A protein surface that mixes oily side chains with hydroxyls and amides poses an awkward problem: a binder has to cover the greasy parts while leaving the polar groups something to hydrogen-bond with. The largely helical site considered here is such a surface. It belongs to an RsbT co-antagonist protein RsbRD N-terminal domain-containing protein from Polyangiaceae.

The target sequence: MESWAAEVVELWKKNRIPLAERTLQALQQNPHVPVKSYTFEDFIQMVDGTGAMIAEELEARGSDVRDTWLNSVVPGILSQGQPLSALVGQVTMNAIVIYNLLVPLASEEHRAKIGSFIQNWYAKFNTDLVAVGLEYAKGG

The starting design, a 63-residue minibinder: MKISLEELKELIEEAAEFVVESGPKKPDGTLITFSDAVEILRDFFKNIPEYADDLDEIFELLL

Predicted starting complex, target first:
């Protein structure tokens, strides 16, 4: 595994608490979340889950965590009545928060590569999320 | 997987509104605007060949 990739995996692990804090703050103030309170532990689990997806990819271990989220968890959320646009919005908000916290903490040597990786990873994830949501709408 | 132009526009518009109402900030501390969020979403989907021409039109309609 290349040194920039090892740094990405460690950045997620080392910063799981402040990542969860910032994503919780953003979601709590959003009036489009018609909701139940999310707990801080829920956001820790989301950060850890994303970190696990990235570690699988960068360590060439497959995509089991990512596939479970997209093909099982996402349809479950949609069946509860949350619109696909809200999921895409939430993933986009997470991408912004994560980029803004982690990229400045990256080593100067790897910062540009790590920033590009985060942006590209979220682009692919959102693309696949839309595909899953459209399939759900057809067969729901 | 095919989505209509209007459906994709509504998806992007609603997702961008979600982002703005969550209040994320740029690294300089300023708020992400609606146009910022639309541009981020355009960048996410720009490599999907089925959407390429539609994304340009959507960007013009929303901004």
């Amino acid at each position: 595994m290349e040194s920039w990739a090892a740094e990405v995996v460690e950045l997620w692990k080392k910063n799981r608490i402040p990542l969860a804090e910032r994503t919780l703050q953003a979601l709590q103030q959003n009036p489009h979340v018609p909701v139940k309170s999310y707990t801080f532990e829920d956001f820790i689990q989301m950060v850890d889950g994303t970190g696990a997806m990235i570690a699988e990819e960068l360590e060439a271990r497959g995509s089991d965590v990512r596939d479970t989220w997209l093909n099982s968890v996402v349809p479950g959320i949609l069946s509860q009545g949350q619109p696909l646009s809200a999921l895409v919005g939430q993933v986009t908000m997470n991408a912004i928060v994560i980029y803004n916290l982690l990229v400045p903490l990256a080593s100067e040597e790897h910062r540009a590569k790590i920033g590009s990786f985060i942006q590209n990873w979220y682009a692919k994830f959102n693309t696949d999320l839309v595909a899953v949501g459209l399939e759900y709408a057809k067969g729901g | 997987m095919k989505i209509s132009l209007e459906e994709l526009k509504e998806l992007i518009e609603e997702a961008a509104e979600f982002v703005v109402e969550s209040g994320p900030k740029k690294p300089d501390g300023t708020l992400i605007t609606f146009s910022d969020a639309v541009e981020i979403l355009r960048d996410f989907f720009k490599n999907i060949p089925e959407y390429a021409d539609d994304l340009d039109e959507i960007f013009e309609l929303l901004l």

All structures and binding effects here come from computation, not measurement. Each step makes substitutions in the parent, meaning the best binder so far.

We begin with M1V and V19I. The binder's M1 rests on target L134 and E135, while V19, in its first helix, meets target G89 and T92. The model expects binding to hold, and the parent stays. Both replacements keep the same partners, as suits an exchange of similar nonpolar groups.

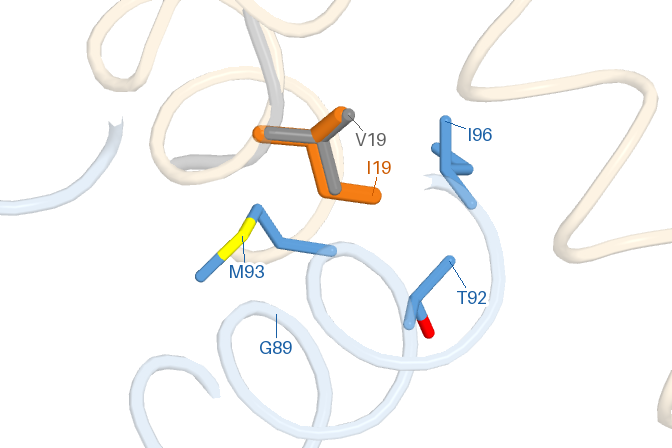
V19I, with the old side chain in gray, the new in orange, and target G89, T92, M93 and I96 in blue. Dashes in these pictures mark polar contacts in a single prediction; some don't hold up in repeat predictions, and the text doesn't count them.

Next, V19W changes that same valine, and K25S changes a loop lysine with a backbone hydrogen bond to target N100. The pair is a large predicted loss for binding, and the binder cannot be placed reliably. Tryptophan is probably too bulky to sit against the target helix at G89.

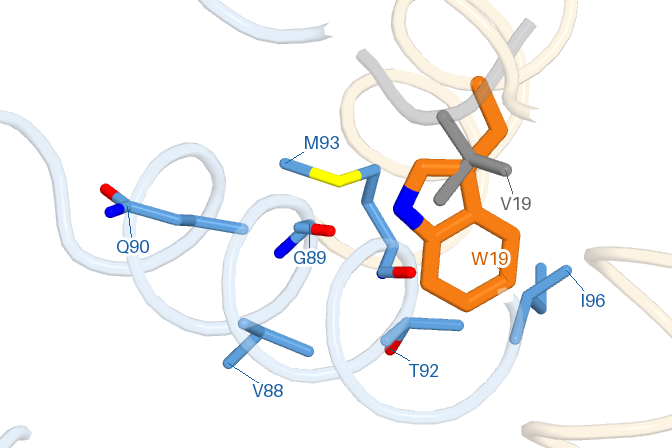
V19W overlaid on the parent's pose, near target G89, T92 and M93.

E21D shortens a first-helix glutamate touching target P31 and H32, while F44Q replaces a second-helix ring lying against target T92, Y122, A123 and N126. This variant's modelled grip is tighter than before, and it becomes the parent. D21 retains a hydrogen bond to H32, and Q44 forms new ones to T92 and N126. An amide may suit those polar neighbors better than a ring does, though either substitution could be responsible.

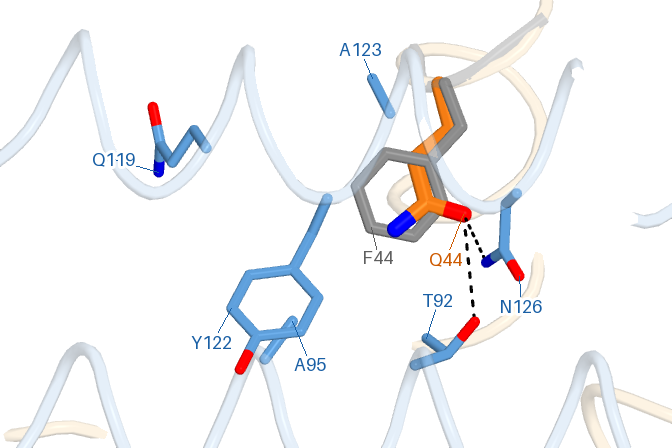
F44Q among target T92, Y122, A123 and N126.

L11Q and I32R alter a first-helix leucine on target L84, S85 and V130 and a loop isoleucine on target I96. Predicted affinity drops sharply. Q11 hydrogen-bonds to the backbone of S85 but leaves L84 and V130, while R32 still reaches I96. The new bond seems poor compensation for lost hydrophobic contact.

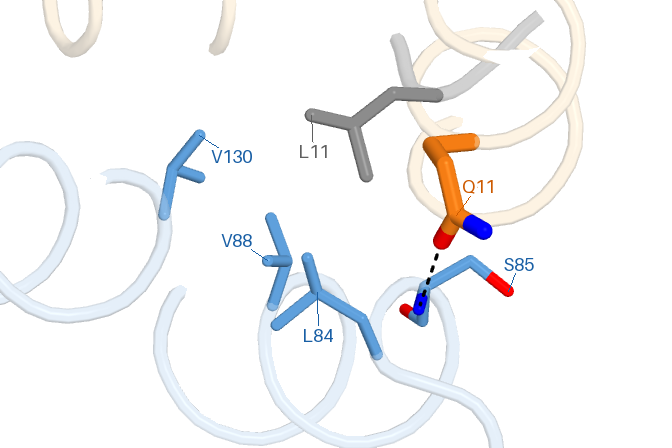
L11Q beside target L84, S85, V88 and V130.

A15L and F18M both fall in the first helix. A15 faces target V88, and F18 nestles among target L27, V33, A86, G89 and Q90. The computed verdict is a severely impaired binder, with no dependable docking arrangement. Leucine may crowd a tight spot, and flexible methionine may replace a flat ring poorly.

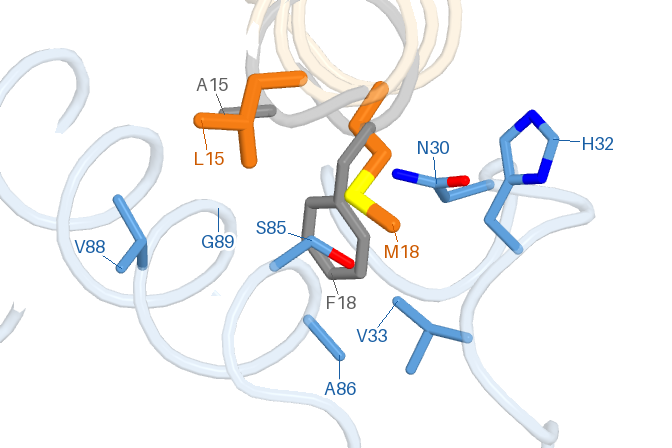
F18M and A15L near target V33, A86, V88 and G89.

L11Y and F18W revisit two of those contacts, joined by S22I, whose serine touches target A26 and hydrogen-bonds to N30. Against the parent, the trio confers greatly diminished predicted binding. Y11 only grazes target S85, W18 keeps just A86, and I22 meets A26 and M93. Binder D21 also loses its bond to target H32, suggesting that the added bulk unseats the helix.

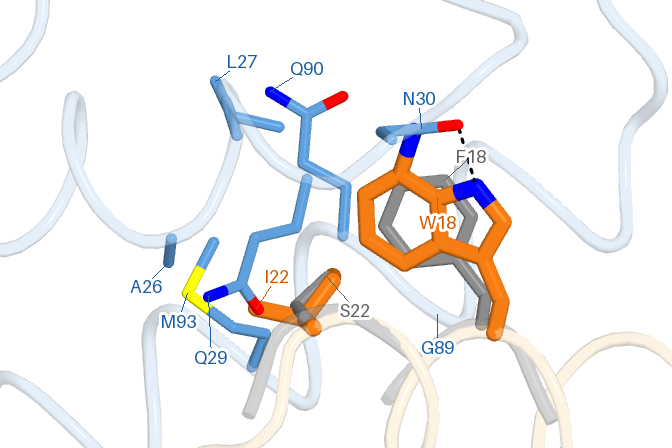
F18W and S22I with target A26, L27, N30, G89 and M93.

Now come K25E, N47Q and Y51M. K25 makes the backbone bond to target N100, N47 has no consistent partner, and Y51 brushes target V130 and L134. The model expects binding to stay level, so the parent is kept. Q47 skims the target, M51 makes no lasting contact, and E25 preserves the bond, which presumably needs no particular side chain.

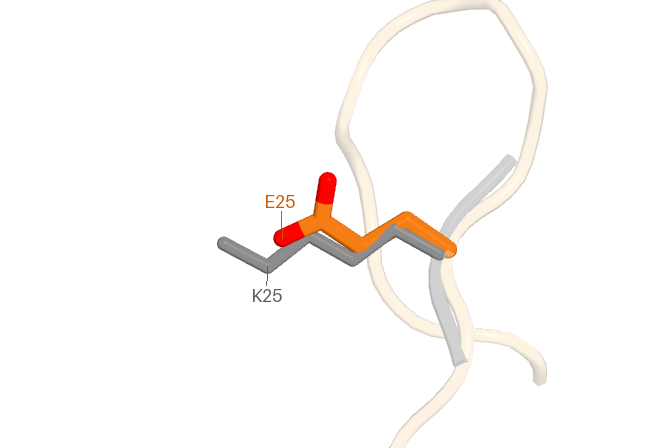
K25E, with no target residue close enough to draw.

K25I changes that loop position again, while F45V shrinks a second-helix ring on target N126, T127 and V130. The combination is binding-neutral in the model and is not adopted. I25 keeps the backbone bond, and V45 still reaches N126 and V130, so a smaller hydrophobe appears sufficient.

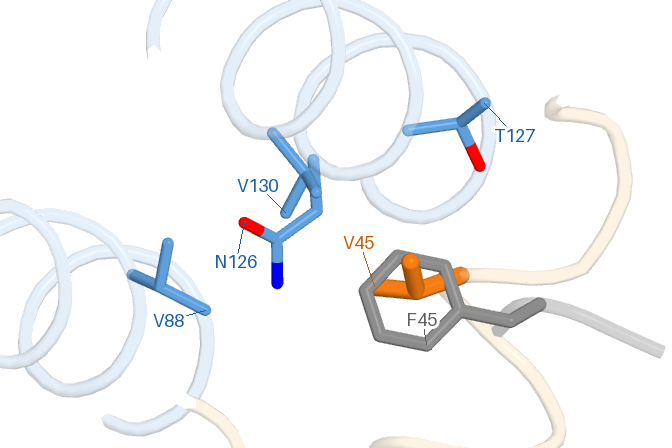
F45V facing target V88, N126, T127 and V130.

F18L, K25T and K26W change the nestled phenylalanine and the two lysines near target N100. The predicted grip is looser than before. T25 and W26 behave much like the lysines, but L18 gives up target L27, V33 and Q90. An underfilled pocket is the likeliest cause.

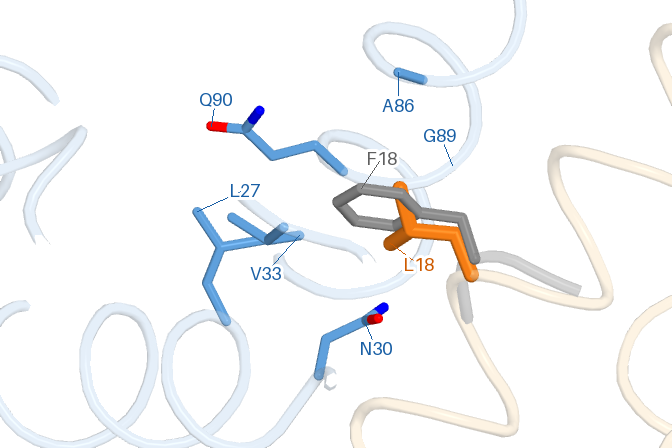
F18L among target L27, V33, A86, G89 and Q90.

E14D shortens a first-helix glutamate that hydrogen-bonds to target S85, and I32K replaces the isoleucine on target I96. The result is a predicted affinity loss. D14 scarcely reaches S85, probably being too short for the bond. K32 still contacts I96, although a charge beside that oily residue may also cost something.

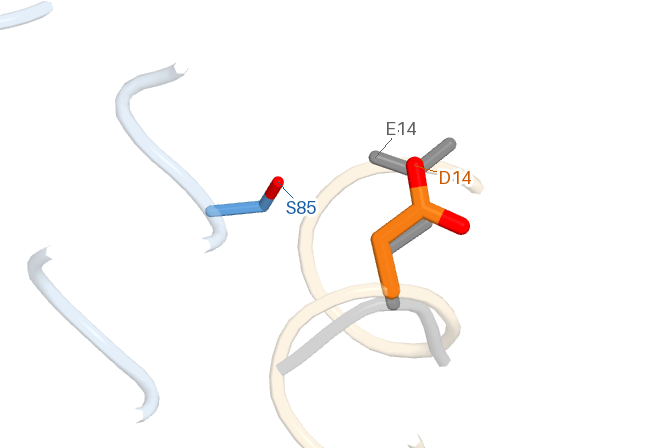
E14D next to target S85.

F18K and S22H change the pocket ring and the serine by target N30, while Q44F restores the original residue beside target T92 and N126. The model's verdict is a much weaker binder that it cannot position with confidence. Burying a lysine in the largely nonpolar pocket is one plausible culprit.

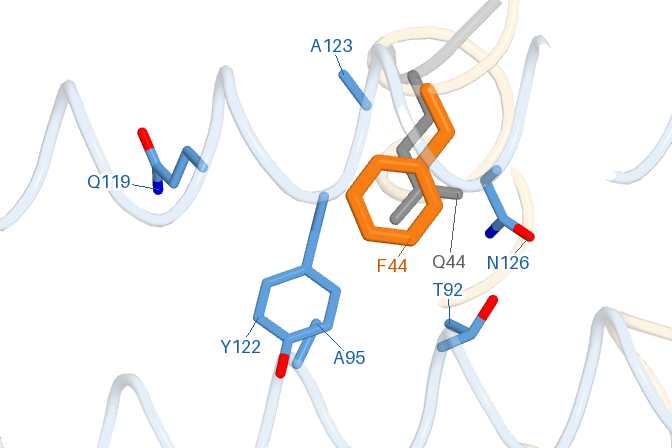
Q44F near target T92, Y122, A123 and N126.

M1W and I3K alter the binder's N-terminus, which lies on target L134, and Q44I removes the amide bonded to target T92 and N126. Relative to the parent, they confer far poorer predicted binding. W1 and K3 lose steady contact, while I44 stays against the target without the side-chain hydrogen bonds. Either loss could matter.

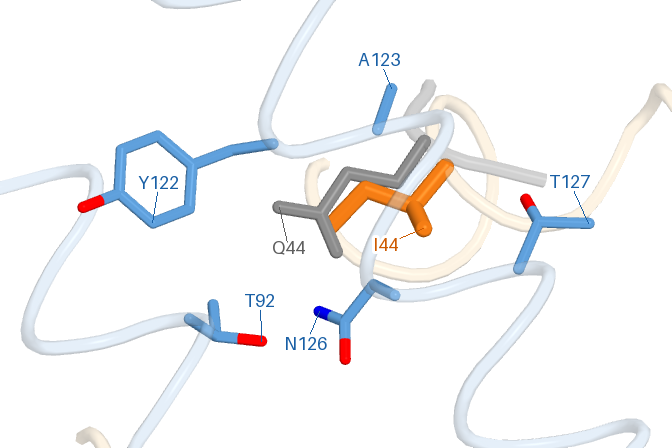
Q44I beside target T92, A123, N126 and T127.

F18Q, K26V and F45T replace the pocket ring, a lysine grazing target N100, and the ring over target V130. The model expects binding to fall steeply and finds no trustworthy pose. Making both aromatic positions polar probably removes too much hydrophobic surface.

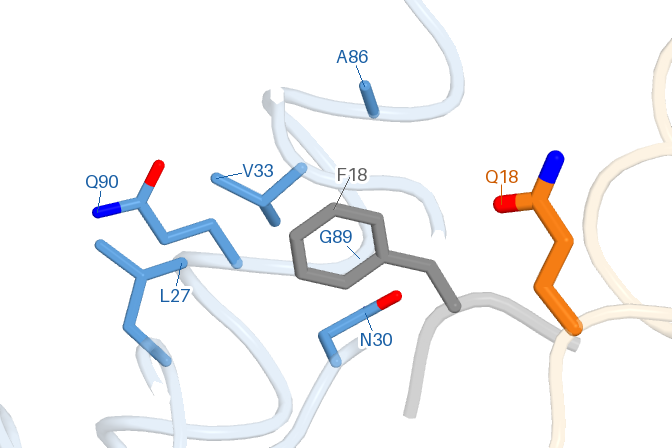
F18Q overlaid on the parent's pose, among target L27, V33, A86 and G89.

V19H, D21Y and P27L change residues that respectively sit on target G89 and T92, bond to H32, and brush N100. Together they are a heavy computed loss for binding, leaving the placement uncertain. Histidine may fit position 19 badly, as suspected for tryptophan, and tyrosine removes the carboxylate that partnered H32.

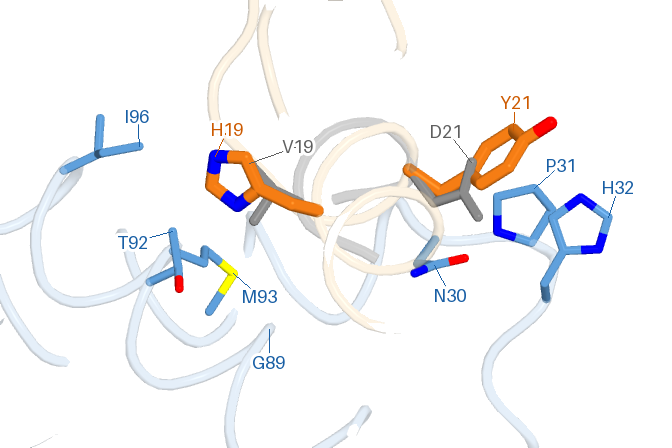
D21Y and V19H near target P31, H32, G89 and T92.

In the next step, L5K, P24V and K26N, the leucine has no steady target contact, the loop proline rests on target I96, and the lysine skims target N100. The modelled grip tightens, making this the new parent. The replacements' own contacts are unchanged and do not explain why. Nearby, binder F18, D21 and S22 gain packing against target N30, P31 and M93 respectively, although S22 loses its hydrogen bond and binder L11 and L41 shed some contact. Removing the proline may let the end of the helix resettle.

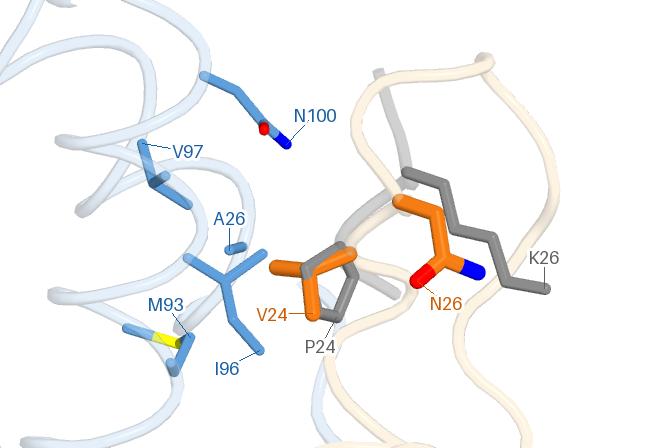
P24V and K26N with target A26, M93, I96, V97 and N100.

K25E returns at the backbone link to target N100, now with F59I at a third-helix position lacking regular target contact. Predicted affinity is on a par with the parent's, and the parent stays. E25 keeps the bond and I59 stays out of the interface, which likely explains the indifference.

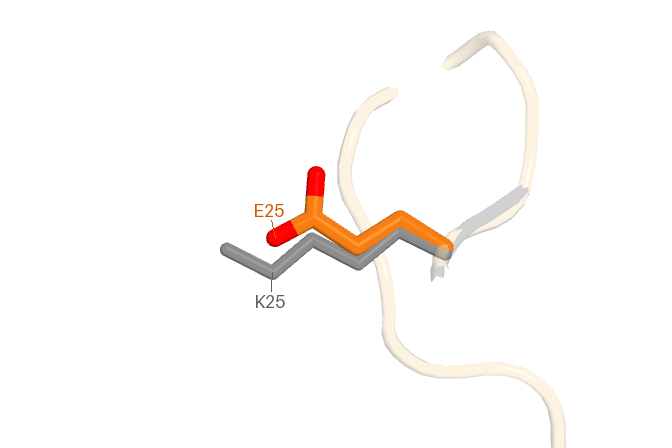
K25E, with no target residue within drawing range.

P27M replaces a loop proline that grazes target Y99 and N100, and Y51M a tyrosine now resting on target L134. The computed verdict is an equivalent binder, so neither is carried forward. M27 settles against target Y99, N100 and P104, while M51 hardly reaches L134. The changes may offset each other, or both may matter little.

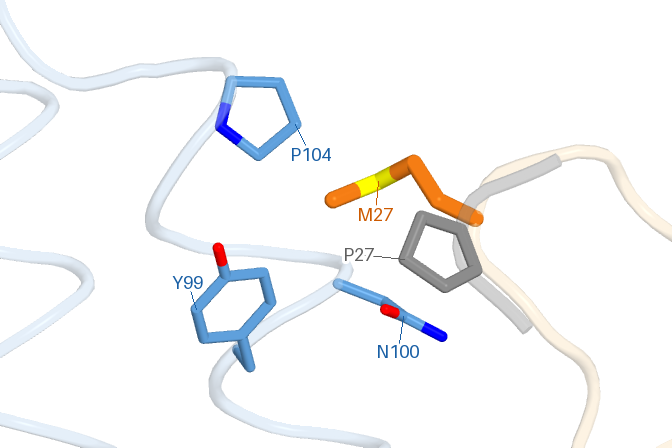
P27M beside target Y99, N100 and P104.

The best design overall carries L5K, E21D, P24V, K26N and F44Q. It is predicted to bind better than the start, through a confidently modelled interface.

Its sequence: MKISKEELKELIEEAAEFVVDSGVKNPDGTLITFSDAVEILRDQFKNIPEYADDLDEIFELLL

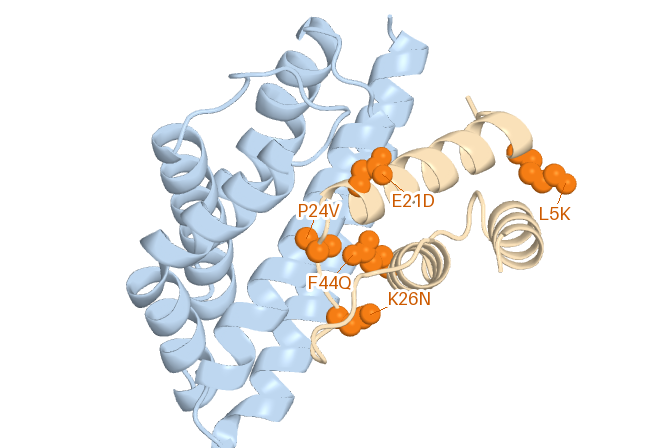
The final complex, with the target pale blue, the binder pale orange, and side chains that differ from the start as orange spheres.

The predictions favor a binder whose first helix fits closely, with phenylalanine at 18 filling the pocket between target L27, V33 and G89. Around it they favor leucine at 11, alanine at 15, valine or isoleucine at 19, and a small serine at 22. Variants that put large or polar groups at these positions all fare badly, though always with several substitutions at once.

Polar contacts complete the predicted fit: glutamate at binder position 14 reaching target S85, an acid at 21 for target H32, and glutamine at 44 for target T92 and N126. Nonpolar residues at binder positions 3, 24, 32 and 45 cover the target's L134, I96 and V130, with valine apparently enough at 45. Position 25 bonds through the backbone and accepts varied side chains. The things to avoid, by these predictions, are replacing F18, crowding the first helix, shortening E14, and putting charges against the target's oily patches.